# Substitutions in a minibinder against a YgjP-like metallopeptidase

The target is a YgjP-like metallopeptidase domain-containing protein from an Alphaproteobacteria bacterium.

Target sequence: MTSIISKARRSRKQPVVQLSRHHVEIDGRPLHVTLRRSARARRVQIRINPEPCSVTLVVPAHCASGLAWEFFDTHRGWIARRLARQAPLVPLRAGAEIPFAGEPHIIVHTPNMRGVVERRDGRIHVSGEAAHLGRRLEDWLKAEARQSLRAAATTHAAAFGKRPGRITVRDPKTRWGACSTAGNLSFSWRLILAPAAILDYVAAHEAAHLVEMNHSPAFWRLVRSRIDDTEAADRWLRDEGASLHRYRHEAGMPHPDNPPPADQA

Starting binder sequence: MKKYVFSGDLADDFLREKLPKYKNFDEEEFMKWFVKYIKETSDEDISDEEGEEMFDALNGEEFYEFFELFIESKE

Every structure and outcome here comes from computational prediction, and none has been measured.

## G8E

What happens when glutamate replaces G8, in the binder's strand? The candidate is a poorer predicted binder than the starting design, which remains the reference. G8 only grazes target R175 and W176, and with E8 the binder cannot be placed reliably. There may be too little room for a side chain here, though no dependable new contacts are available to confirm it.

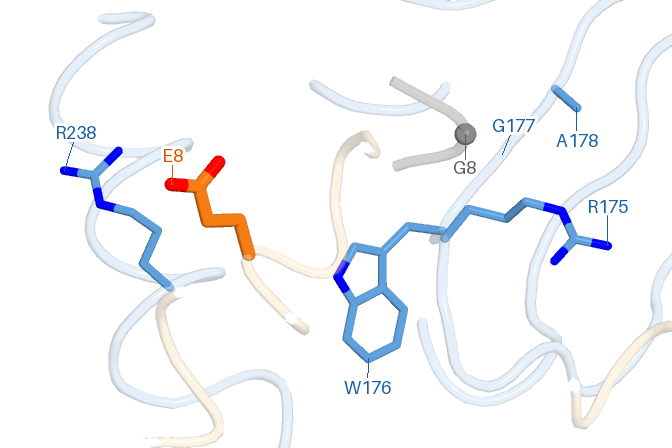
G8E laid onto the earlier design's pose, with the old residue gray, the new one orange and target R175, W176, G177, A178 and R238 blue. In every panel, a dashed line is a polar contact in that particular model; only those that persist from model to model count as bonds in the text.

## D56N

Can asparagine stand in for D56 in binder helix 3? The substitution is predicted to be harmful. D56 rests against target R170, D171 and P172 and forms salt bridges with R170 and R175, whereas N56 yields no trustworthy pose. Asparagine has nearly the same shape, so the missing negative charge is the likely cause.

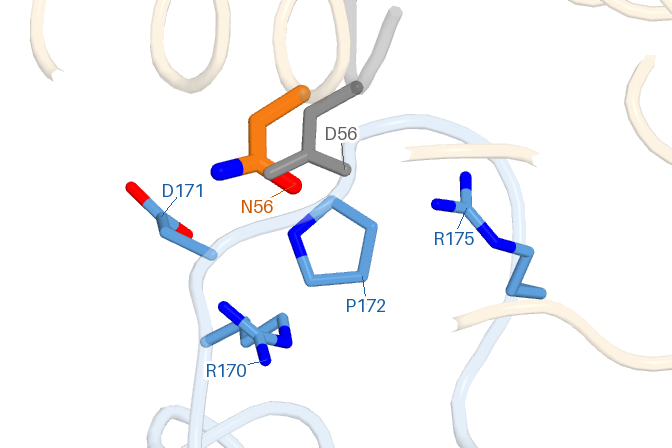
D56N beside target R170, D171, P172 and R175.

## D26R

How does the binder fare with arginine in place of its loop residue D26? It comes out behind in the prediction. The aspartate lies against target S180 and hydrogen-bonds to both the backbone and side chain of T181. With arginine, the binder's placement becomes uncertain. A long, positive hydrogen-bond donor probably cannot do the work of a short acceptor.

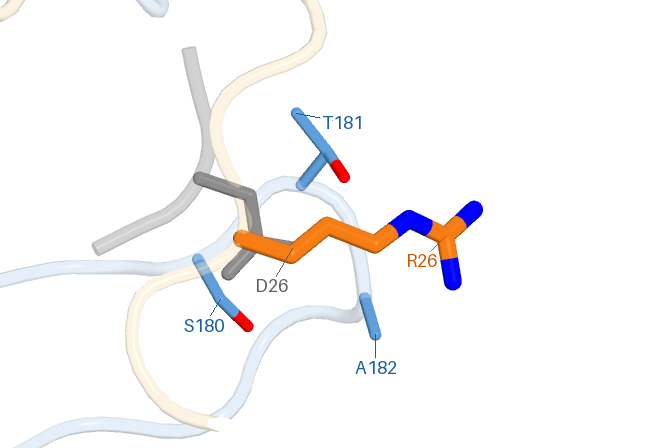
D26R with target S180, T181 and A182.

## N24S

What if N24, in the same binder loop, shrinks to serine? This candidate is a far better predicted binder and becomes the reference. Local contacts do not explain it: N24 just brushes target T181, and S24 makes no consistent contact in this model.

The whole binder shifts, however. Its S7 now meets target H209, and its D9 backbone hydrogen-bonds to target G177 and E206. Meanwhile binder D13 leaves target H215, and binder R16 stops packing against target M213. The benefit may come from better seating of the strand.

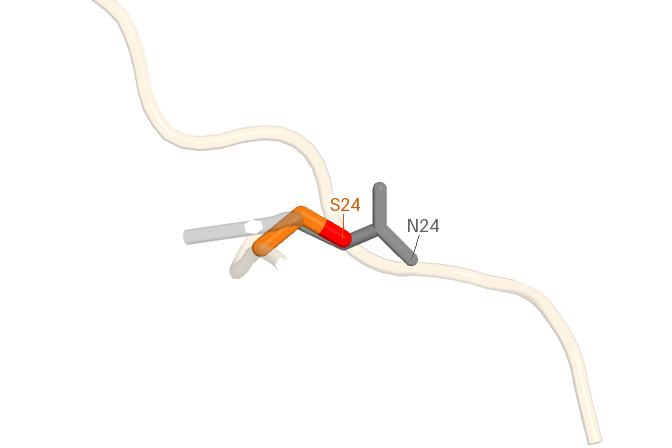
N24S, with the old binder laid onto the new pose and no target residue near enough to draw.

## D56F

Does an aromatic ring suit binder position 56? Phenylalanine falls behind the reference in the prediction. It keeps the packing against target R170 and P172 and the backbone hydrogen bond with K173, but gives up D171 and both salt bridges. Other contacts rearrange too, with binder E52 replacing E27 as a partner for target R170. Nonpolar bulk appears to be a poor trade for charge between these arginines.

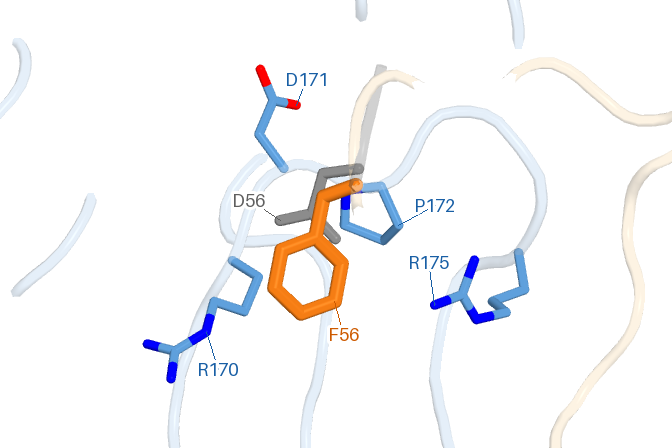
D56F among target R170, D171, P172 and R175.

## V5M

What does methionine do in place of V5, in the binder's N-terminal loop? The substitution is predicted to be helpful, and it joins N24S in the reference. Valine touches only target M213, while methionine reaches T181 and N214 as well. A longer, flexible side chain plausibly covers this patch better.

Distant changes may also count. Binder L69 gains contact with target V16 and binder E72 pairs with target R40, while binder Y37, T41 and M54 give up some contacts.

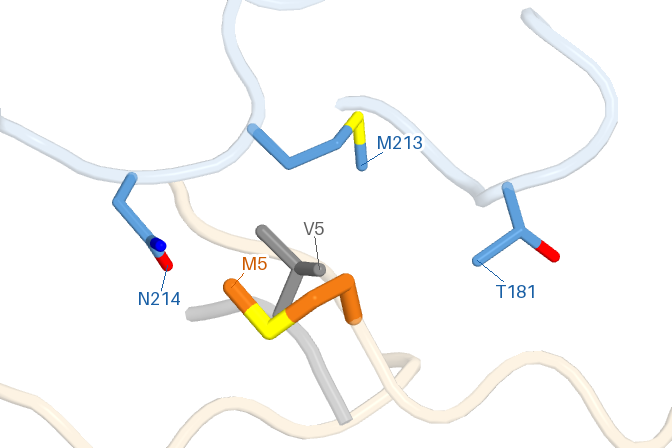
V5M with target T181, M213 and N214.

## K3Q

Does it matter if K3, near the binder's N terminus, becomes glutamine? Predicted binding is about the same, so the reference stays. Lysine has only a glancing contact with target T181, and glutamine finds no regular partner. Although binder E27 stops packing against target R175, the lysine's charge seems to contribute little.

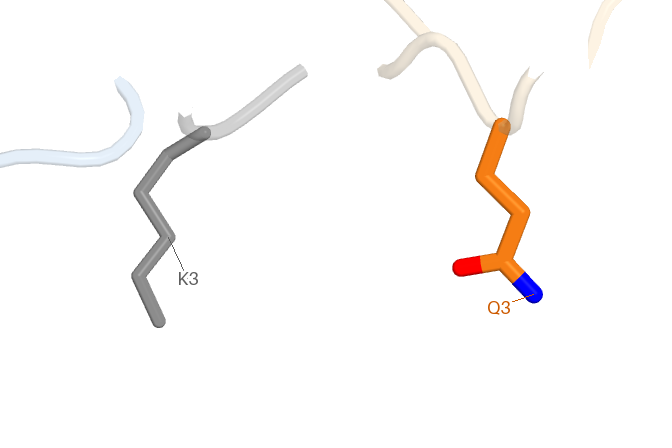
K3Q, with the old binder laid onto the new pose and no target residue within drawing distance.

## M31Q

And if glutamine replaces M31 in binder helix 2? The candidate comes out level in the prediction and is not carried forward. Either side chain merely skims target R170, which may be why the added polarity makes so little difference.

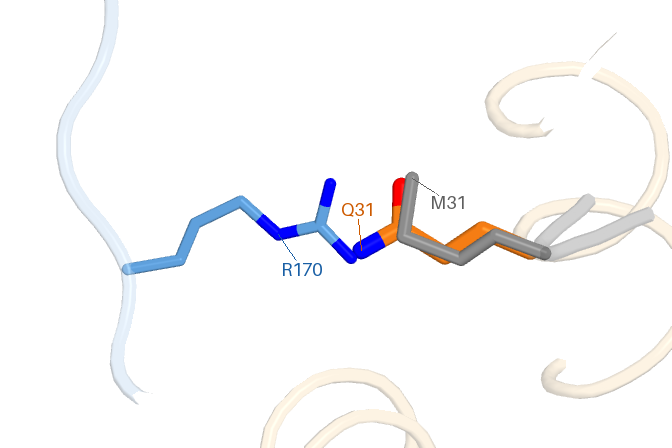
M31Q next to target R170.

## S24Y

What follows from putting tyrosine at binder position 24? The substitution is predicted to be harmless but brings no advantage, and serine stays. S24 hardly reaches target N214, whereas Y24 lies against T181 and M213 and hydrogen-bonds to the T181 backbone. At the same time, binder M5 trades target M213 for H215, and binder E28 loses its hydrogen bond to target S180. The gains and losses may cancel.

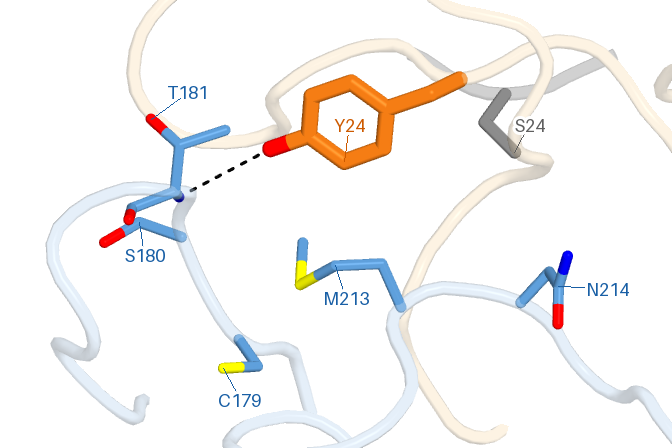
S24Y with target C179, S180, T181, M213 and N214.

## D9I

How does isoleucine compare with aspartate at position 9 of the binder's strand? It comes out ahead in the prediction, and the reference now carries N24S, V5M and D9I. D9 sits against target W176 and H205, with its negative charge close to that of target D234. I9 keeps this packing and the backbone hydrogen bonds with W176 and G177, and extends to target Y201 and V202, though the backbone bond to E206 goes.

These largely aromatic and nonpolar surroundings probably suit a hydrophobic side chain. Relief of charge repulsion may help as well, and this substitution cannot separate the two effects.

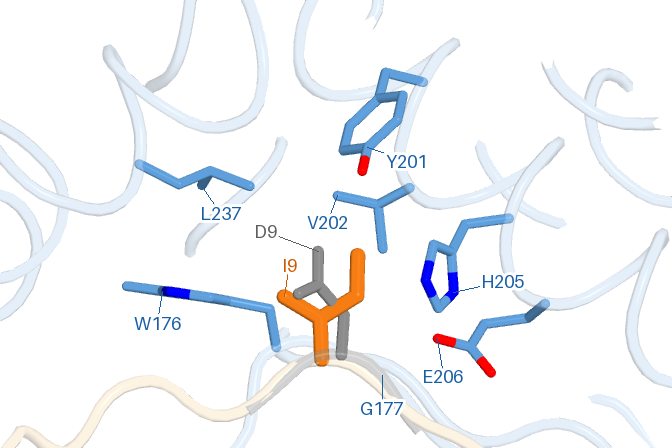
D9I among target W176, G177, Y201, V202, H205, E206 and L237.

## Y37W

Is tryptophan interchangeable with Y37 in binder helix 2? The prediction puts the two about even, and tyrosine is retained. Y37 leans on target P15 and hydrogen-bonds to the backbones of V16 and V17. W37 holds no lasting contact, and binder T41 and L69 also lose their packing on this stretch. That such losses cost so little suggests these contacts are peripheral.

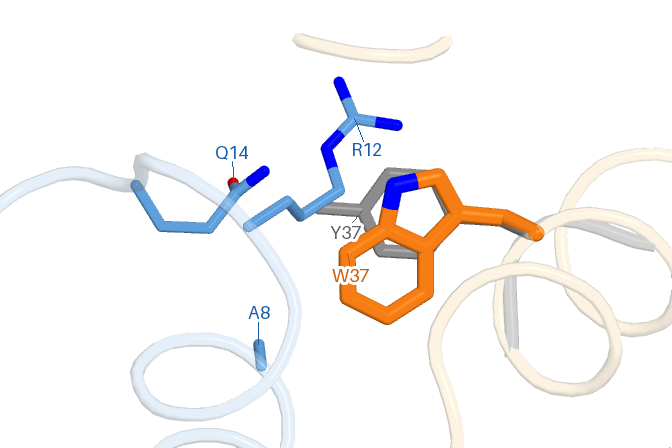
Y37W, with the old binder laid onto the new pose and target A8, R12 and Q14 drawn.

## A11F

What happens when A11, in the loop after the binder's strand, grows into phenylalanine? The result is a poorer predicted binder. Alanine fits against target T174, R175 and W176 and shares a backbone hydrogen bond with T174. Phenylalanine keeps all of this and adds K173, while binder F34 gains target L19. The contacts therefore leave the setback unexplained, although crowding by the ring is one possibility.

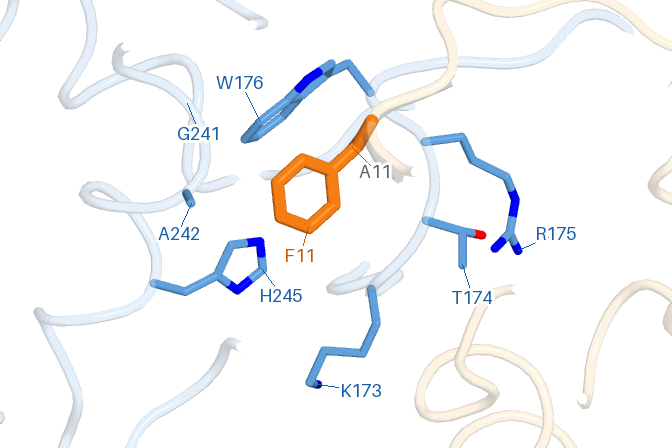
A11F with target K173, T174, R175, W176, G241, A242 and H245.

## S7V

How does valine perform in place of S7, just before the binder's strand? It is predicted to be neutral, leaving the reference unchanged. Both residues touch target H209 and form a backbone hydrogen bond with C179, and valine also reaches M213. The position seems indifferent to which of these small side chains it carries.

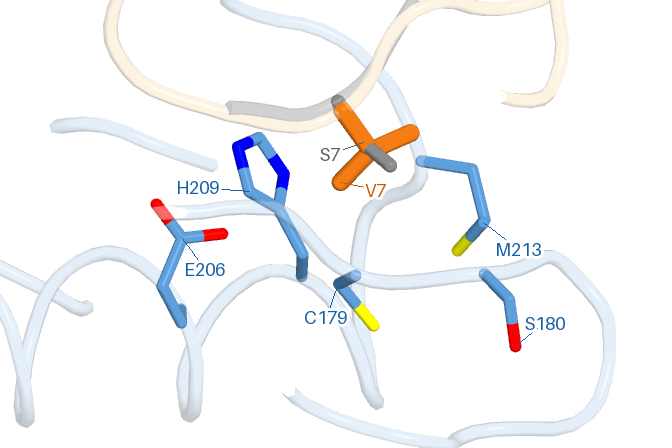
S7V beside target C179, S180, E206, H209 and M213.

## D43N

Does changing the binder's loop residue D43 to asparagine make a difference? The candidate ties with the reference in the prediction and is set aside. D43 makes only marginal contact with target R9, and N43 hydrogen-bonds to target R12. Unlike binder D56, this aspartate has no salt bridge to lose.

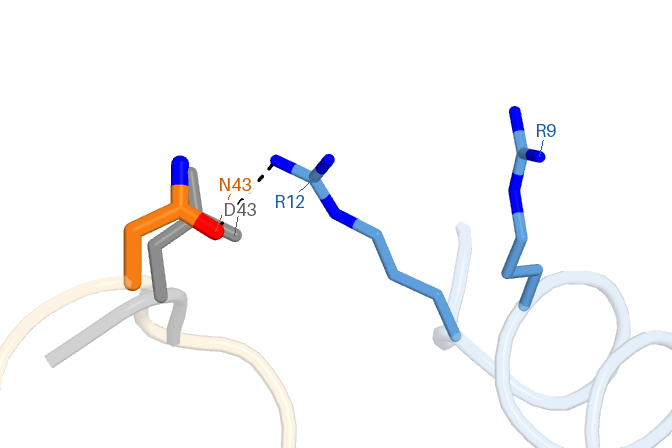
D43N with target R9 and R12.

## D56H

Can histidine serve at binder position 56? This substitution is predicted to be harmful. H56 still touches target R170 and P172 and keeps the backbone bond with K173, but a hydrogen bond to R175 replaces aspartate's salt bridges. Hydrogen bonds also disappear between binder S7 and target C179 and between binder N59 and target N49. As with asparagine and phenylalanine, the simplest inference is that the arginines favor a negative partner.

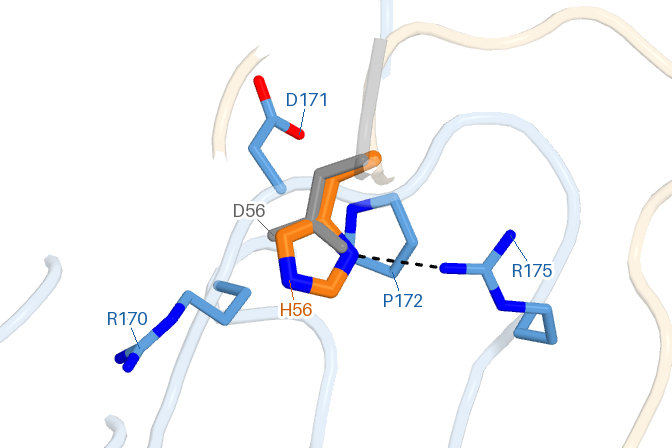
D56H against target R170, D171, P172 and R175.

## E62Q

What is the effect of turning E62, in binder helix 4, into glutamine? Predicted binding hardly moves, and the reference keeps glutamate. Both side chains lie against target R36, but Q62 lacks the hydrogen bond to target T56. E62 has no salt bridge with R36 in the reference, which may explain why its charge is dispensable.

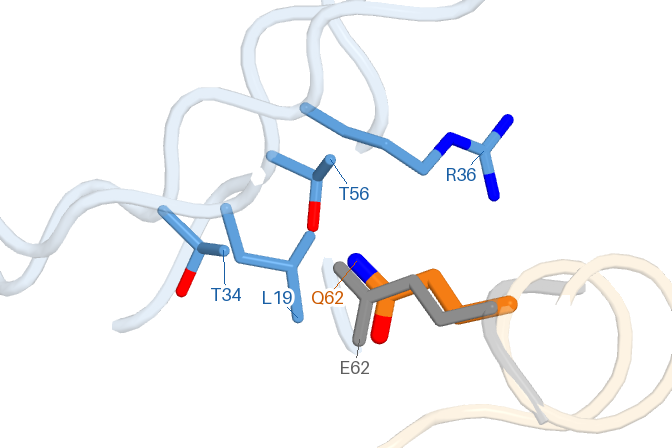
E62Q with target L19, T34, R36 and T56.

## E68K

What if lysine reverses the charge of E68, further along binder helix 4? The substitution is predicted to be harmless, with no gain to carry forward. A salt bridge with target R40 gives way to two neighboring positive charges, so the contacts alone would suggest a penalty. Perhaps water screens the charges, or binder E72, which also pairs with R40, is sufficient.

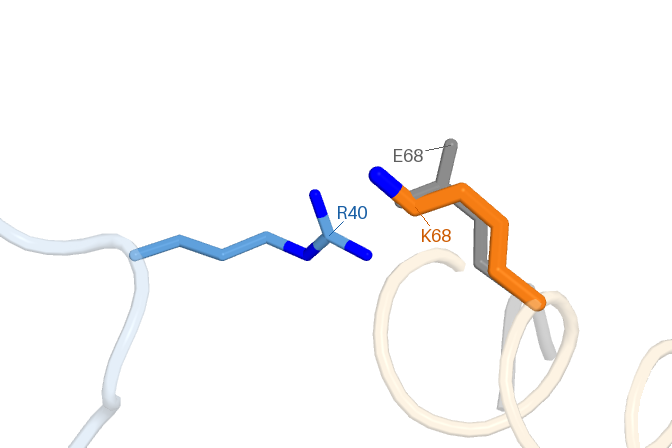
E68K beside target R40.

## The design and the target's preferences

The best design overall combines V5M, D9I and N24S. It is a far better predicted binder than the start, and its interface is modelled with confidence.

Final binder sequence: MKKYMFSGILADDFLREKLPKYKSFDEEEFMKWFVKYIKETSDEDISDEEGEEMFDALNGEEFYEFFELFIESKE

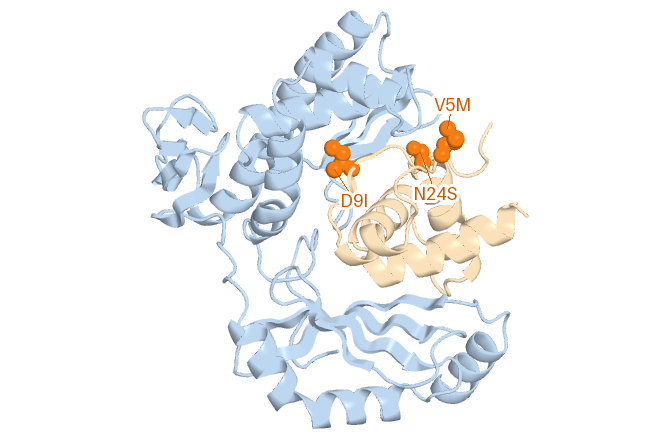
The whole final complex, with the target pale blue, the binder pale orange and the side chains from V5M, D9I and N24S as orange spheres.

The predictions favor a binder whose residues 7 to 11 pair, backbone to backbone, with the target between T174 and C179. Within that binder segment, they favor hydrophobic isoleucine at 9, facing target W176, Y201, V202 and H205, with glycine at 8 and alanine at 11. Methionine is preferred to valine at binder position 5. At 24, serine does far better than asparagine, for reasons its own contacts do not reveal, and tyrosine does about as well as serine.

The predictions also favor aspartate at binder position 56, between target R170 and R175, and at 26, where it hydrogen-bonds to target T181. Binder positions 3, 7, 31, 37, 43, 62 and 68 each tolerate the one alternative tried. The changes to avoid are removing the negative charge at 56, placing arginine at 26, and replacing the small residues at 8 and 11 with glutamate and phenylalanine, respectively.